# Fitting a nanobody to a charged patch on a YCII-related protein

An arginine on a loop of the target, a YCII-related domain-containing protein from Pseudomonadota, reaches toward the starting nanobody and pairs with aspartates in its CDR3. The site continues across helices bearing glutamates, alanines and another arginine. All structures and binding effects described here are predicted by computer, with none measured in a laboratory.

Target sequence: MPFSAPYVLIASMDVALEHERLFNEIYDEHAAHLASVPGVRKVTRMKGQPFRIRIGGELVPMPEPDPIYTAIYEIDDPKVLESEAWAEACEAGRWASEIRQHTRNRKHHIYKISPSEREFSILHTITY

Starting nanobody: EVQLVESGGGLVQAGGSLRLSCVASGIIIGNDVMAWYRQPPGNERDWVATITEFITKYADSVKGRFTVSRDNAKNTLYLQMNSLEPEDTATYYCWDDLNDIWGQGTLVTVSS

Backbone model:
Amino acid sequence: MPFSAPYVLIASMDVALEHERLFNEIYDEHAAHLASVPGVRKVTRMKGQPFRIRIGGELVPMPEPDPIYTAIYEIDDPKVLESEAWAEACEAGRWASEIRQHTRNRKHHIYKISPSEREFSILHTITY
Amino acid sequence: EVQLVESGGGLVQAGGSLRLSCVASGIIIGNDVMAWYRQPPGNERDWVATITEFITKYADSVKGRFTVSRDNAKNTLYLQMNSLEPEDTATYYCWDDLNDIWGQGTLVTVSS
């Protein structure tokens, strides 16, 4: 499984084009700070891409996502996001001083991972 | 509607003091992460100070001279600016993280 945690926070945003290189440098540092918070298991950053997909025999173009940058935080419990440690990590380093003011279109969502939502499987027992 | 309105800017001589206010309406600022930024003439917007539920942080250039605080009864964020220098001349903006909104700014001019 790509995710080992029961929850993921999906944090997405855009950045002003002229600051994109700095944004990626500083966000790597920011993610490292957040990865050290108790209850955060892993942080993975990604940039959205356009693509094409075959649906029902038709090749359909799909635009890049909006917002284009996403960070996935694998976390133990949504309460991690309310903690003092989380709040301190968010403000650590150069995020607030150099890049936060250049971000826009911020969208944050939390998901519970499906395997923790699965119904019990009925195990078929061979009856003699 | 959600709105932040800065006030308290003006012309002051070097060494002087000003207190900026940022009054929020349409929201209760409570423990929101909030910040002050400034834009010197002809330059990009620079970070000044951040206040959270737990901490305050300051840019090195203002540390020891500026203090960020808030009064939840008045739904207002403050920036106390002491020992002002000509390099502090800028338009000062407040920002609220949860709502991703900026005020319109208040101009501070520090003359020598």

Residues are numbered sequentially along each chain, without an antibody numbering scheme. Every mutation is in the nanobody, and each mutant is built from and compared with the incumbent, the best design so far.

## 1. p.Phe54Leu

Phe54, in CDR2, rests against the target's Ser83, Glu84 and Ala87. Replacing it with leucine brings a large predicted loss. No reliable binding pose emerges, which suggests that hydrophobicity alone cannot replace the flat ring.

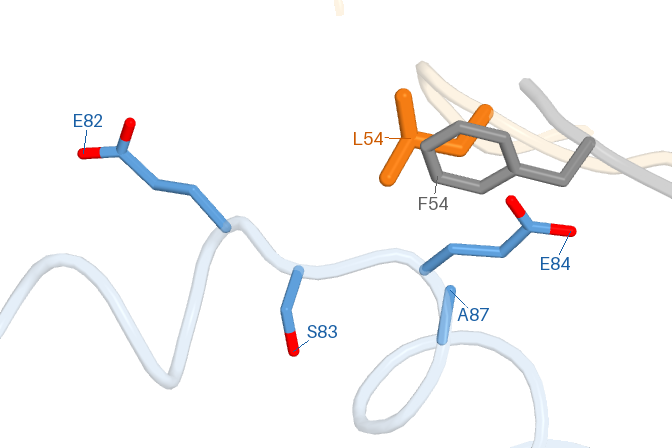
The p.Phe54Leu mutation, with the old side chain gray, the new one orange, and target Glu82, Ser83, Glu84 and Ala87 blue. In every panel, a dashed line is a polar contact in that particular model; the discussion ignores those that don't recur across predictions.

## 2. p.Phe54Ile

The same ring, lying on target Ser83, Glu84 and Ala87, now becomes isoleucine. This mutant ranks far lower than the incumbent. It too lacks a convincing pose, perhaps because a branched chain covers this surface poorly.

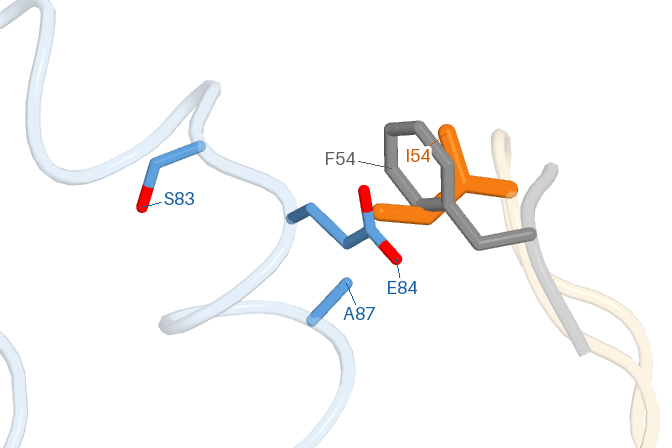
The p.Phe54Ile mutation beside target Ser83, Glu84 and Ala87.

## 3. p.Phe54Pro and p.Ile55Pro

Prolines replace both Phe54 and its neighbor Ile55, which touches target Glu88 and Glu91. The pair is predicted to be severely damaging. The nanobody cannot be placed with confidence; lost side-chain surface and a constrained CDR2 backbone could both contribute.

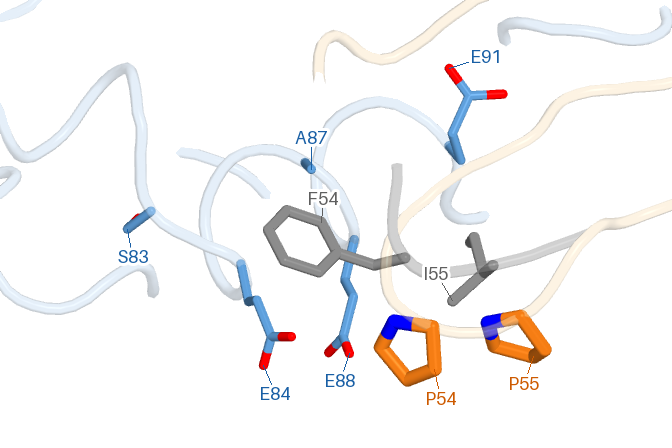
The p.Phe54Pro and p.Ile55Pro mutations with target Ser83, Glu84, Ala87, Glu88 and Glu91.

## 4. p.Val33Pro

Val33, in CDR1, only grazes target Glu91 and Arg100. With proline there, the mutant ranks about level, and the incumbent stays. Pro33 makes no lasting contact, so little seems to be sacrificed. Binder Thr50 gains a hydrogen bond to Glu91, possibly offset by the negative charge of binder Asp97 approaching that same glutamate.

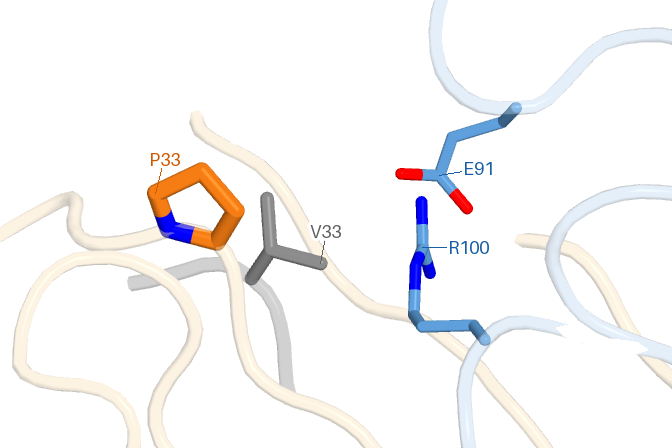
The p.Val33Pro mutation near target Glu91 and Arg100.

## 5. p.Val33Leu and p.Trp95Leu

Leucines replace Val33, at the edge of target Glu91 and Arg100, and CDR3's Trp95, which leans on Arg100. The result is a large predicted gain, and this mutant becomes the incumbent.

Leu33 settles against both target residues, while Leu95 keeps the Arg100 contact. Binder Tyr37 now meets Arg100, binder Arg45 lies against target Gln101, and binder Thr50 hydrogen-bonds to Glu91. The nanobody gives up Phe54's contact with target Ala87 and Asp97's backbone hydrogen bond to target Arg106. The leucines may fit better around the hydrocarbon stems of the charged side chains, though neither can be credited alone.

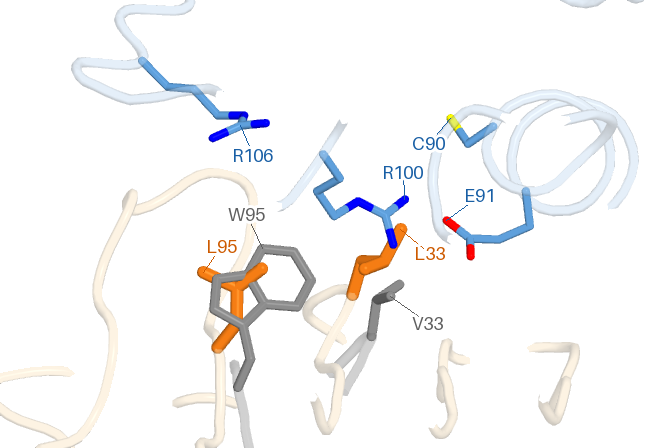
The p.Val33Leu and p.Trp95Leu mutations with target Cys90, Glu91, Arg100 and Arg106.

## 6. p.Thr50Ile and p.Asp97Ser

In the new incumbent, CDR2's Thr50 hydrogen-bonds to target Glu91, and CDR3's Asp97 forms salt bridges with target Arg100 and Arg106. The double mutant scores far below it, with no dependable pose. Isoleucine lacks the hydroxyl and serine lacks the charge, so either change could be responsible.

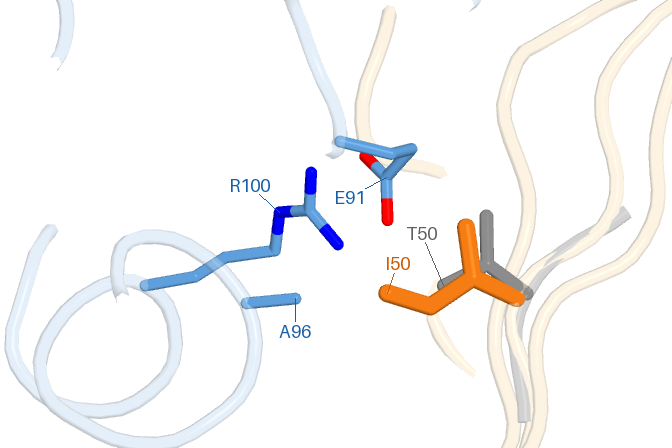
The p.Thr50Ile mutation, laid onto the earlier design's pose, with target Glu91, Ala96 and Arg100.

## 7. p.Asp100Trp

CDR3's Asp100 lies along the target loop from Arg104 to Arg106, hydrogen-bonding to its backbone and pairing with the charge of Arg106. Tryptophan here ranks lower.

Trp100 touches target Arg100, Thr103 and Arg106, and binder Tyr37 gains a hydrogen bond to Arg100. However, binder Leu33, Glu44 and Leu98 lose their hold on target Arg100, His102 and His108, respectively. Bulk apparently does not repay the lost polar interactions.

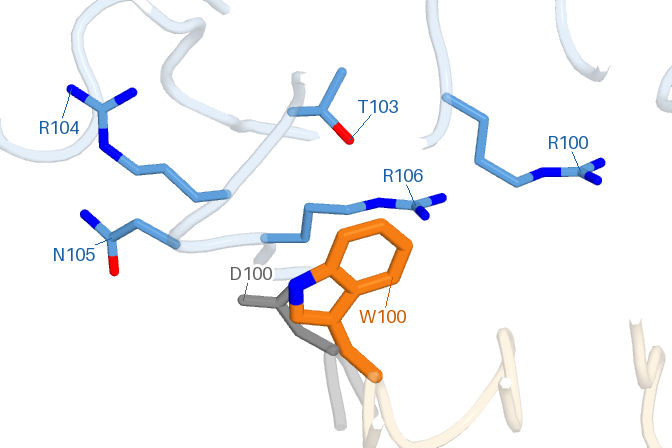
The p.Asp100Trp mutation with target Arg100 and Thr103 through Arg106.

## 8. p.Phe54Val and p.Ile55Val

Phe54 currently covers target Glu82, Ser83 and Glu84, while Ile55 meets target Glu88 and Glu91. Shrinking both to valine gives a large predicted loss. Val54 reaches only Glu84, and Val55 shifts to target Ala87 and Glu88. Contacts also fall away at binder Leu33, Glu44 and Asp100, suggesting that smaller CDR2 side chains disturb the wider fit.

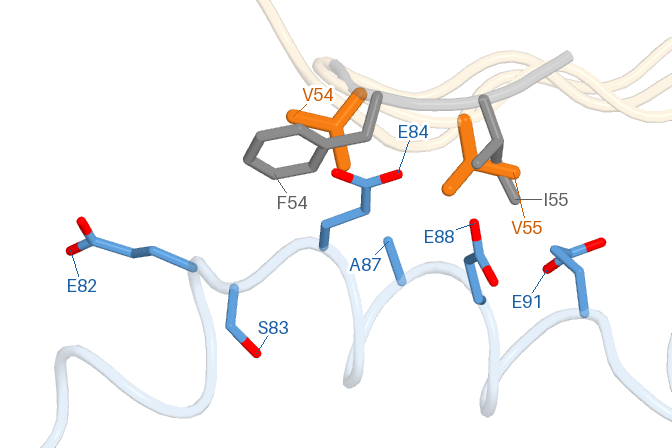
The p.Phe54Val and p.Ile55Val mutations with target Glu82 through Glu84, Ala87, Glu88 and Glu91.

## 9. p.Phe54Trp

Tryptophan takes the place of Phe54 over target Glu82, Ser83 and Glu84. The mutant scores above the incumbent and replaces it, carrying Leu33 and Leu95 forward.

Trp54 hydrogen-bonds to the backbone of Glu82 and spans target Ser83, Glu84 and Ala87. Its broader ring and NH donor probably outweigh the cost at binder Asp100, which loses packing against target Asn105 and a hydrogen bond to the backbone of target Arg106.

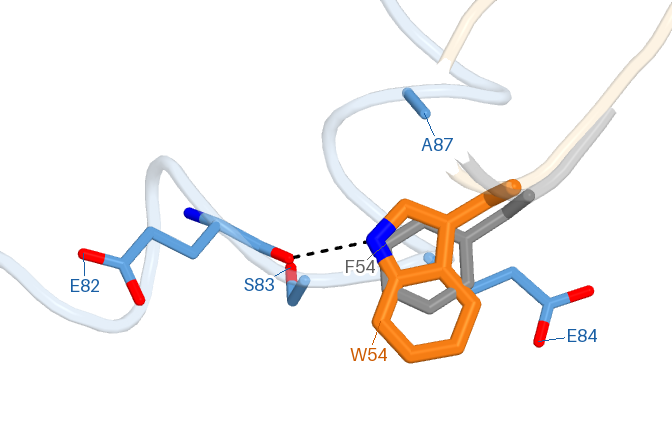
The p.Phe54Trp mutation beside target Glu82, Ser83, Glu84 and Ala87.

## 10. p.Ile55Val and p.Asp100Arg

Ile55 sits against target Glu88 and Glu91; Asp100 engages target Arg104, the Asn105 backbone and Arg106. Changing them to valine and arginine is predicted to be highly damaging. No trustworthy pose remains. Repulsion between arginines is a plausible cause, although the valine may share the blame.

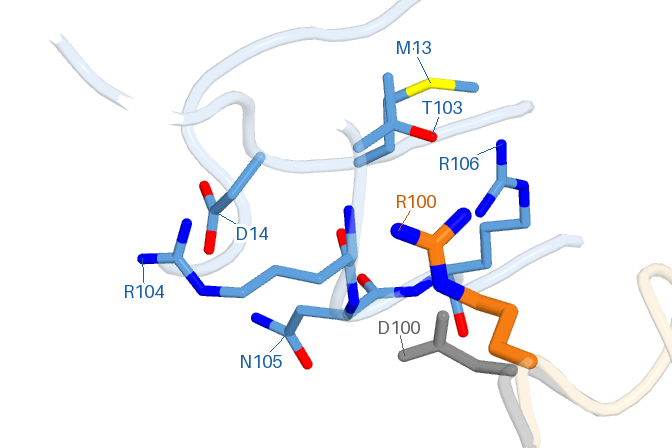
The p.Asp100Arg mutation, laid onto the earlier design's pose, with target Met13, Asp14 and Thr103 through Arg106.

## 11. p.Asp97Asn

Asp97, salt-bridged to target Arg100 and Arg106, becomes its neutral amide counterpart. A large predicted loss follows. Asn97 hydrogen-bonds to Arg106, but the salt bridges vanish, as do the contacts of binder Glu44 and Leu98 with target His102 and His108. Because the shape hardly changes, charge is probably what matters here.

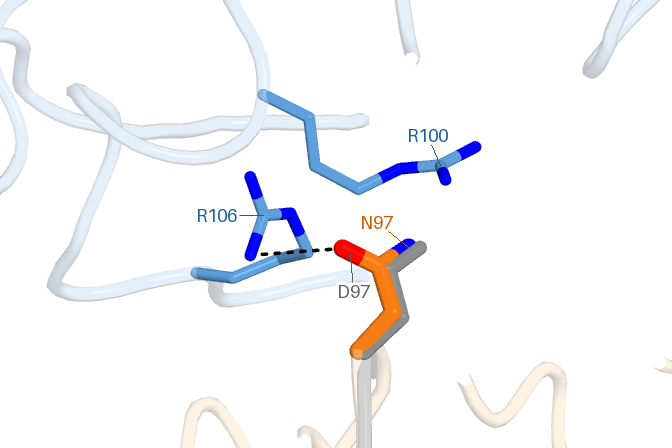
The p.Asp97Asn mutation with target Arg100 and Arg106.

## 12. p.Leu33Met and p.Trp54Tyr

In this incumbent, Leu33 only brushes target Glu91 and Arg100, while Trp54 contacts target Glu82 through Glu84 and Ala87. The methionine and tyrosine mutant ranks far lower. Met33 touches target Cys90, and Tyr54 keeps the Glu82 hydrogen bond but misses Ala87. Either the redirected CDR1 contact or the smaller ring might explain the drop.

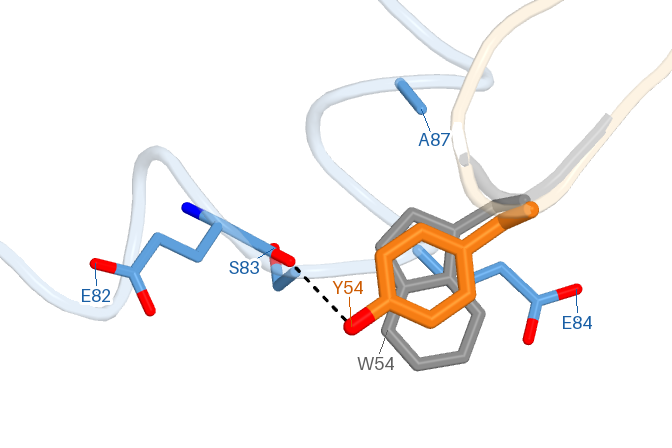
The p.Trp54Tyr mutation beside target Glu82, Ser83, Glu84 and Ala87.

## 13. p.Ile55Thr and p.Asp97Gly

Threonine replaces Ile55 against target Glu88 and Glu91, and glycine replaces Asp97, the partner of target Arg100 and Arg106. This mutant scores far below the incumbent and finds no convincing pose. Given the asparagine result, losing the charge may be enough, leaving threonine's effect unknown.

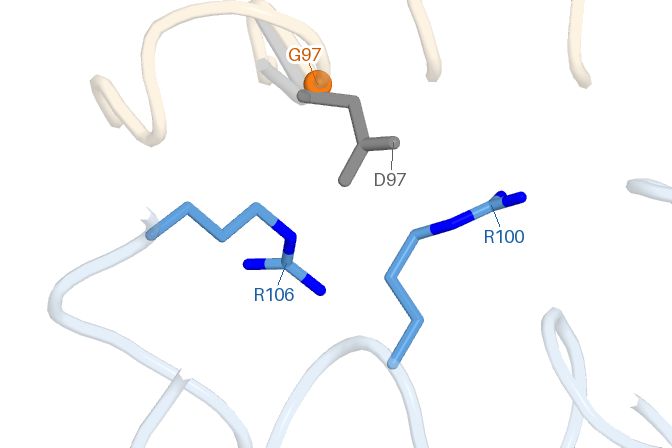
The p.Asp97Gly mutation, laid onto the earlier design's pose, with target Arg100 and Arg106.

## 14. p.Leu33Glu

Leu33, in light contact with target Glu91 and Arg100, becomes glutamate. The predicted loss is large, and the binding pose is uncertain. Repulsion from Glu91, or the cost of shielding a charge from water, may exceed any attraction to Arg100.

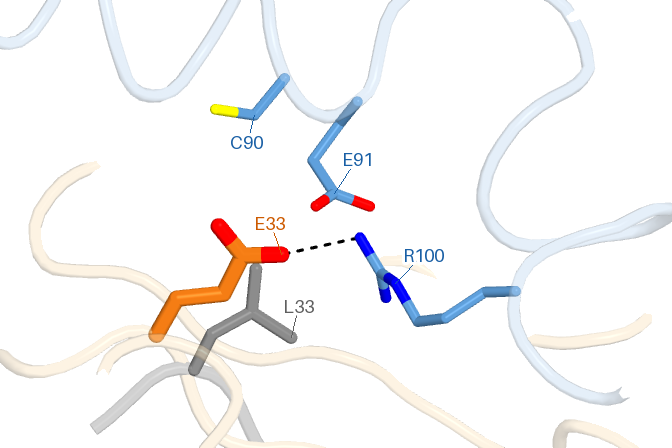
The p.Leu33Glu mutation near target Cys90, Glu91 and Arg100.

## 15. p.Leu33Val and p.Asp100Gly

Leu33, near target Glu91 and Arg100, reverts to valine, while Asp100, on the target's Arg104 to Arg106 loop, becomes glycine. Together they rank far lower.

Val33 keeps the same faint contacts, but Gly100 merely skims Arg106. Binder Thr50 and Asp97 gain contacts with Arg100, and binder Glu44 loses its hydrogen bond to target His102. The missing aspartate seems the likelier cause, though it is not isolated here.

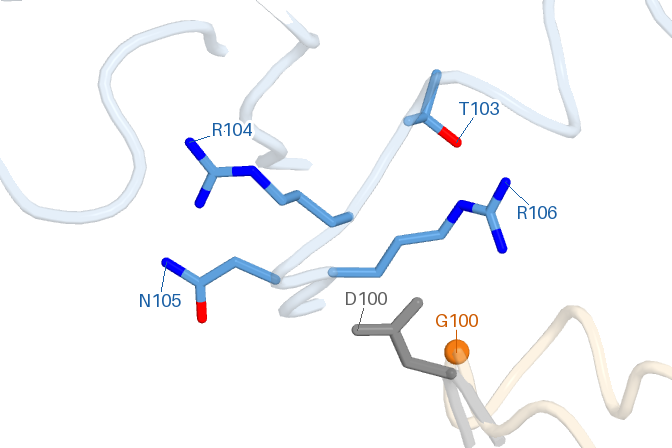
The p.Asp100Gly mutation with target Thr103 through Arg106.

## 16. p.Leu98Phe

CDR3's Leu98 rests on His108, in a target strand. Phenylalanine is predicted to be damaging. Phe98 still touches His108, and binder Asp100 regains its hydrogen bond to the backbone of target Arg106, so the contacts do not explain the loss.

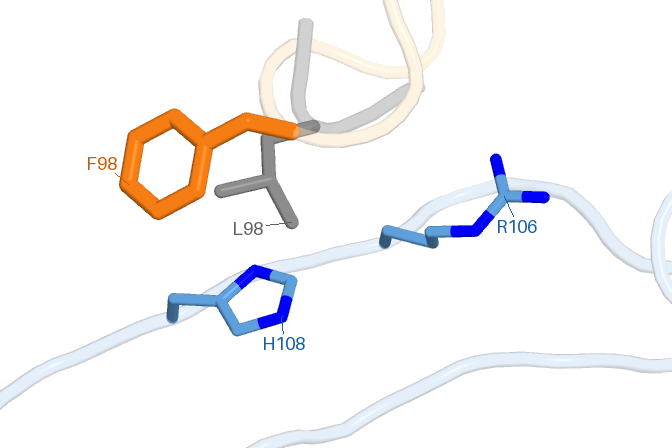
The p.Leu98Phe mutation beside target Arg106 and His108.

## 17. p.Leu33His and p.Ile55Ser

Polar residues replace Leu33, near target Glu91 and Arg100, and Ile55, on target Glu88 and Glu91. The mutant scores far below the incumbent. Yet His33 hydrogen-bonds to Glu91, Ser55 to Glu88, and binder Asp100 to the backbone of target Arg106. Such bonds compete with water and may not compensate for lost nonpolar packing.

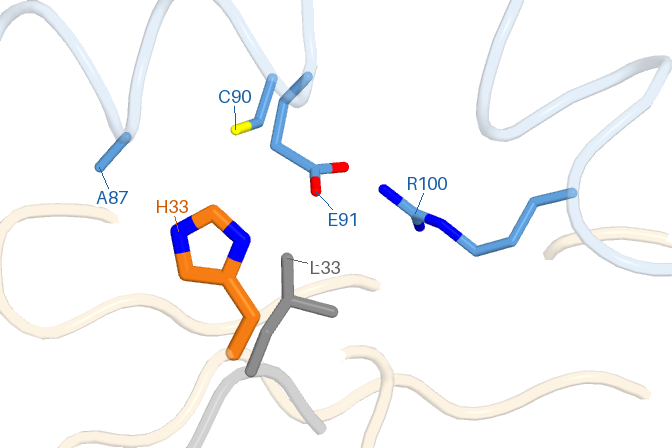
The p.Leu33His mutation with target Ala87, Cys90, Glu91 and Arg100.

## What this target wants from a binder

The best design is mutant 9, carrying p.Val33Leu, p.Phe54Trp and p.Trp95Leu. It ranks far higher than the start, and its interface is predicted with confidence.

Final nanobody: EVQLVESGGGLVQAGGSLRLSCVASGIIIGNDLMAWYRQPPGNERDWVATITEWITKYADSVKGRFTVSRDNAKNTLYLQMNSLEPEDTATYYCLDDLNDIWGQGTLVTVSS

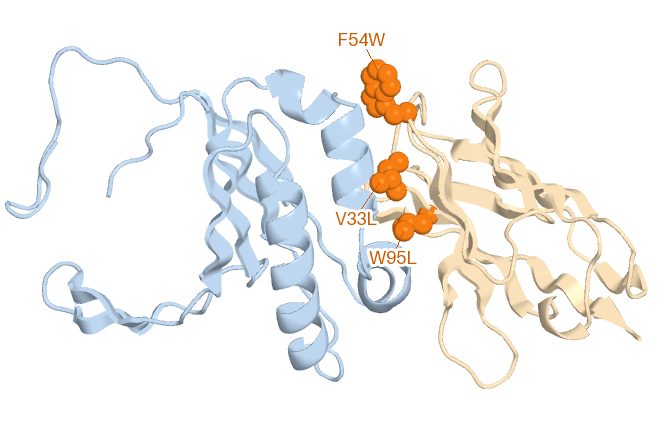
The whole final complex, with the target pale blue, the nanobody pale orange and side chains that differ from the start as orange spheres.

The predictions favor aspartates at binder positions 97 and 100, the first pairing with target Arg100 and Arg106, the second lining the Arg106 loop. In CDR2, they favor a broad aromatic at 54, with tryptophan the best tried. Hydrophobic Ile55 and hydrogen-bonding Thr50 appear to suit the target's glutamates, though neither is mutated alone. Binder leucines at 33 and 95 are favored as a pair, and leucine ranks above phenylalanine at 98. Framework residues Tyr37, Glu44, Arg45, Trp47 and Trp102 complete the modelled interface but remain untested.

The predictions argue against neutralizing or reversing the CDR3 charges, putting aliphatic residues at 54, placing glutamate at 33, or making 33 and 55 polar together, even when new hydrogen bonds appear.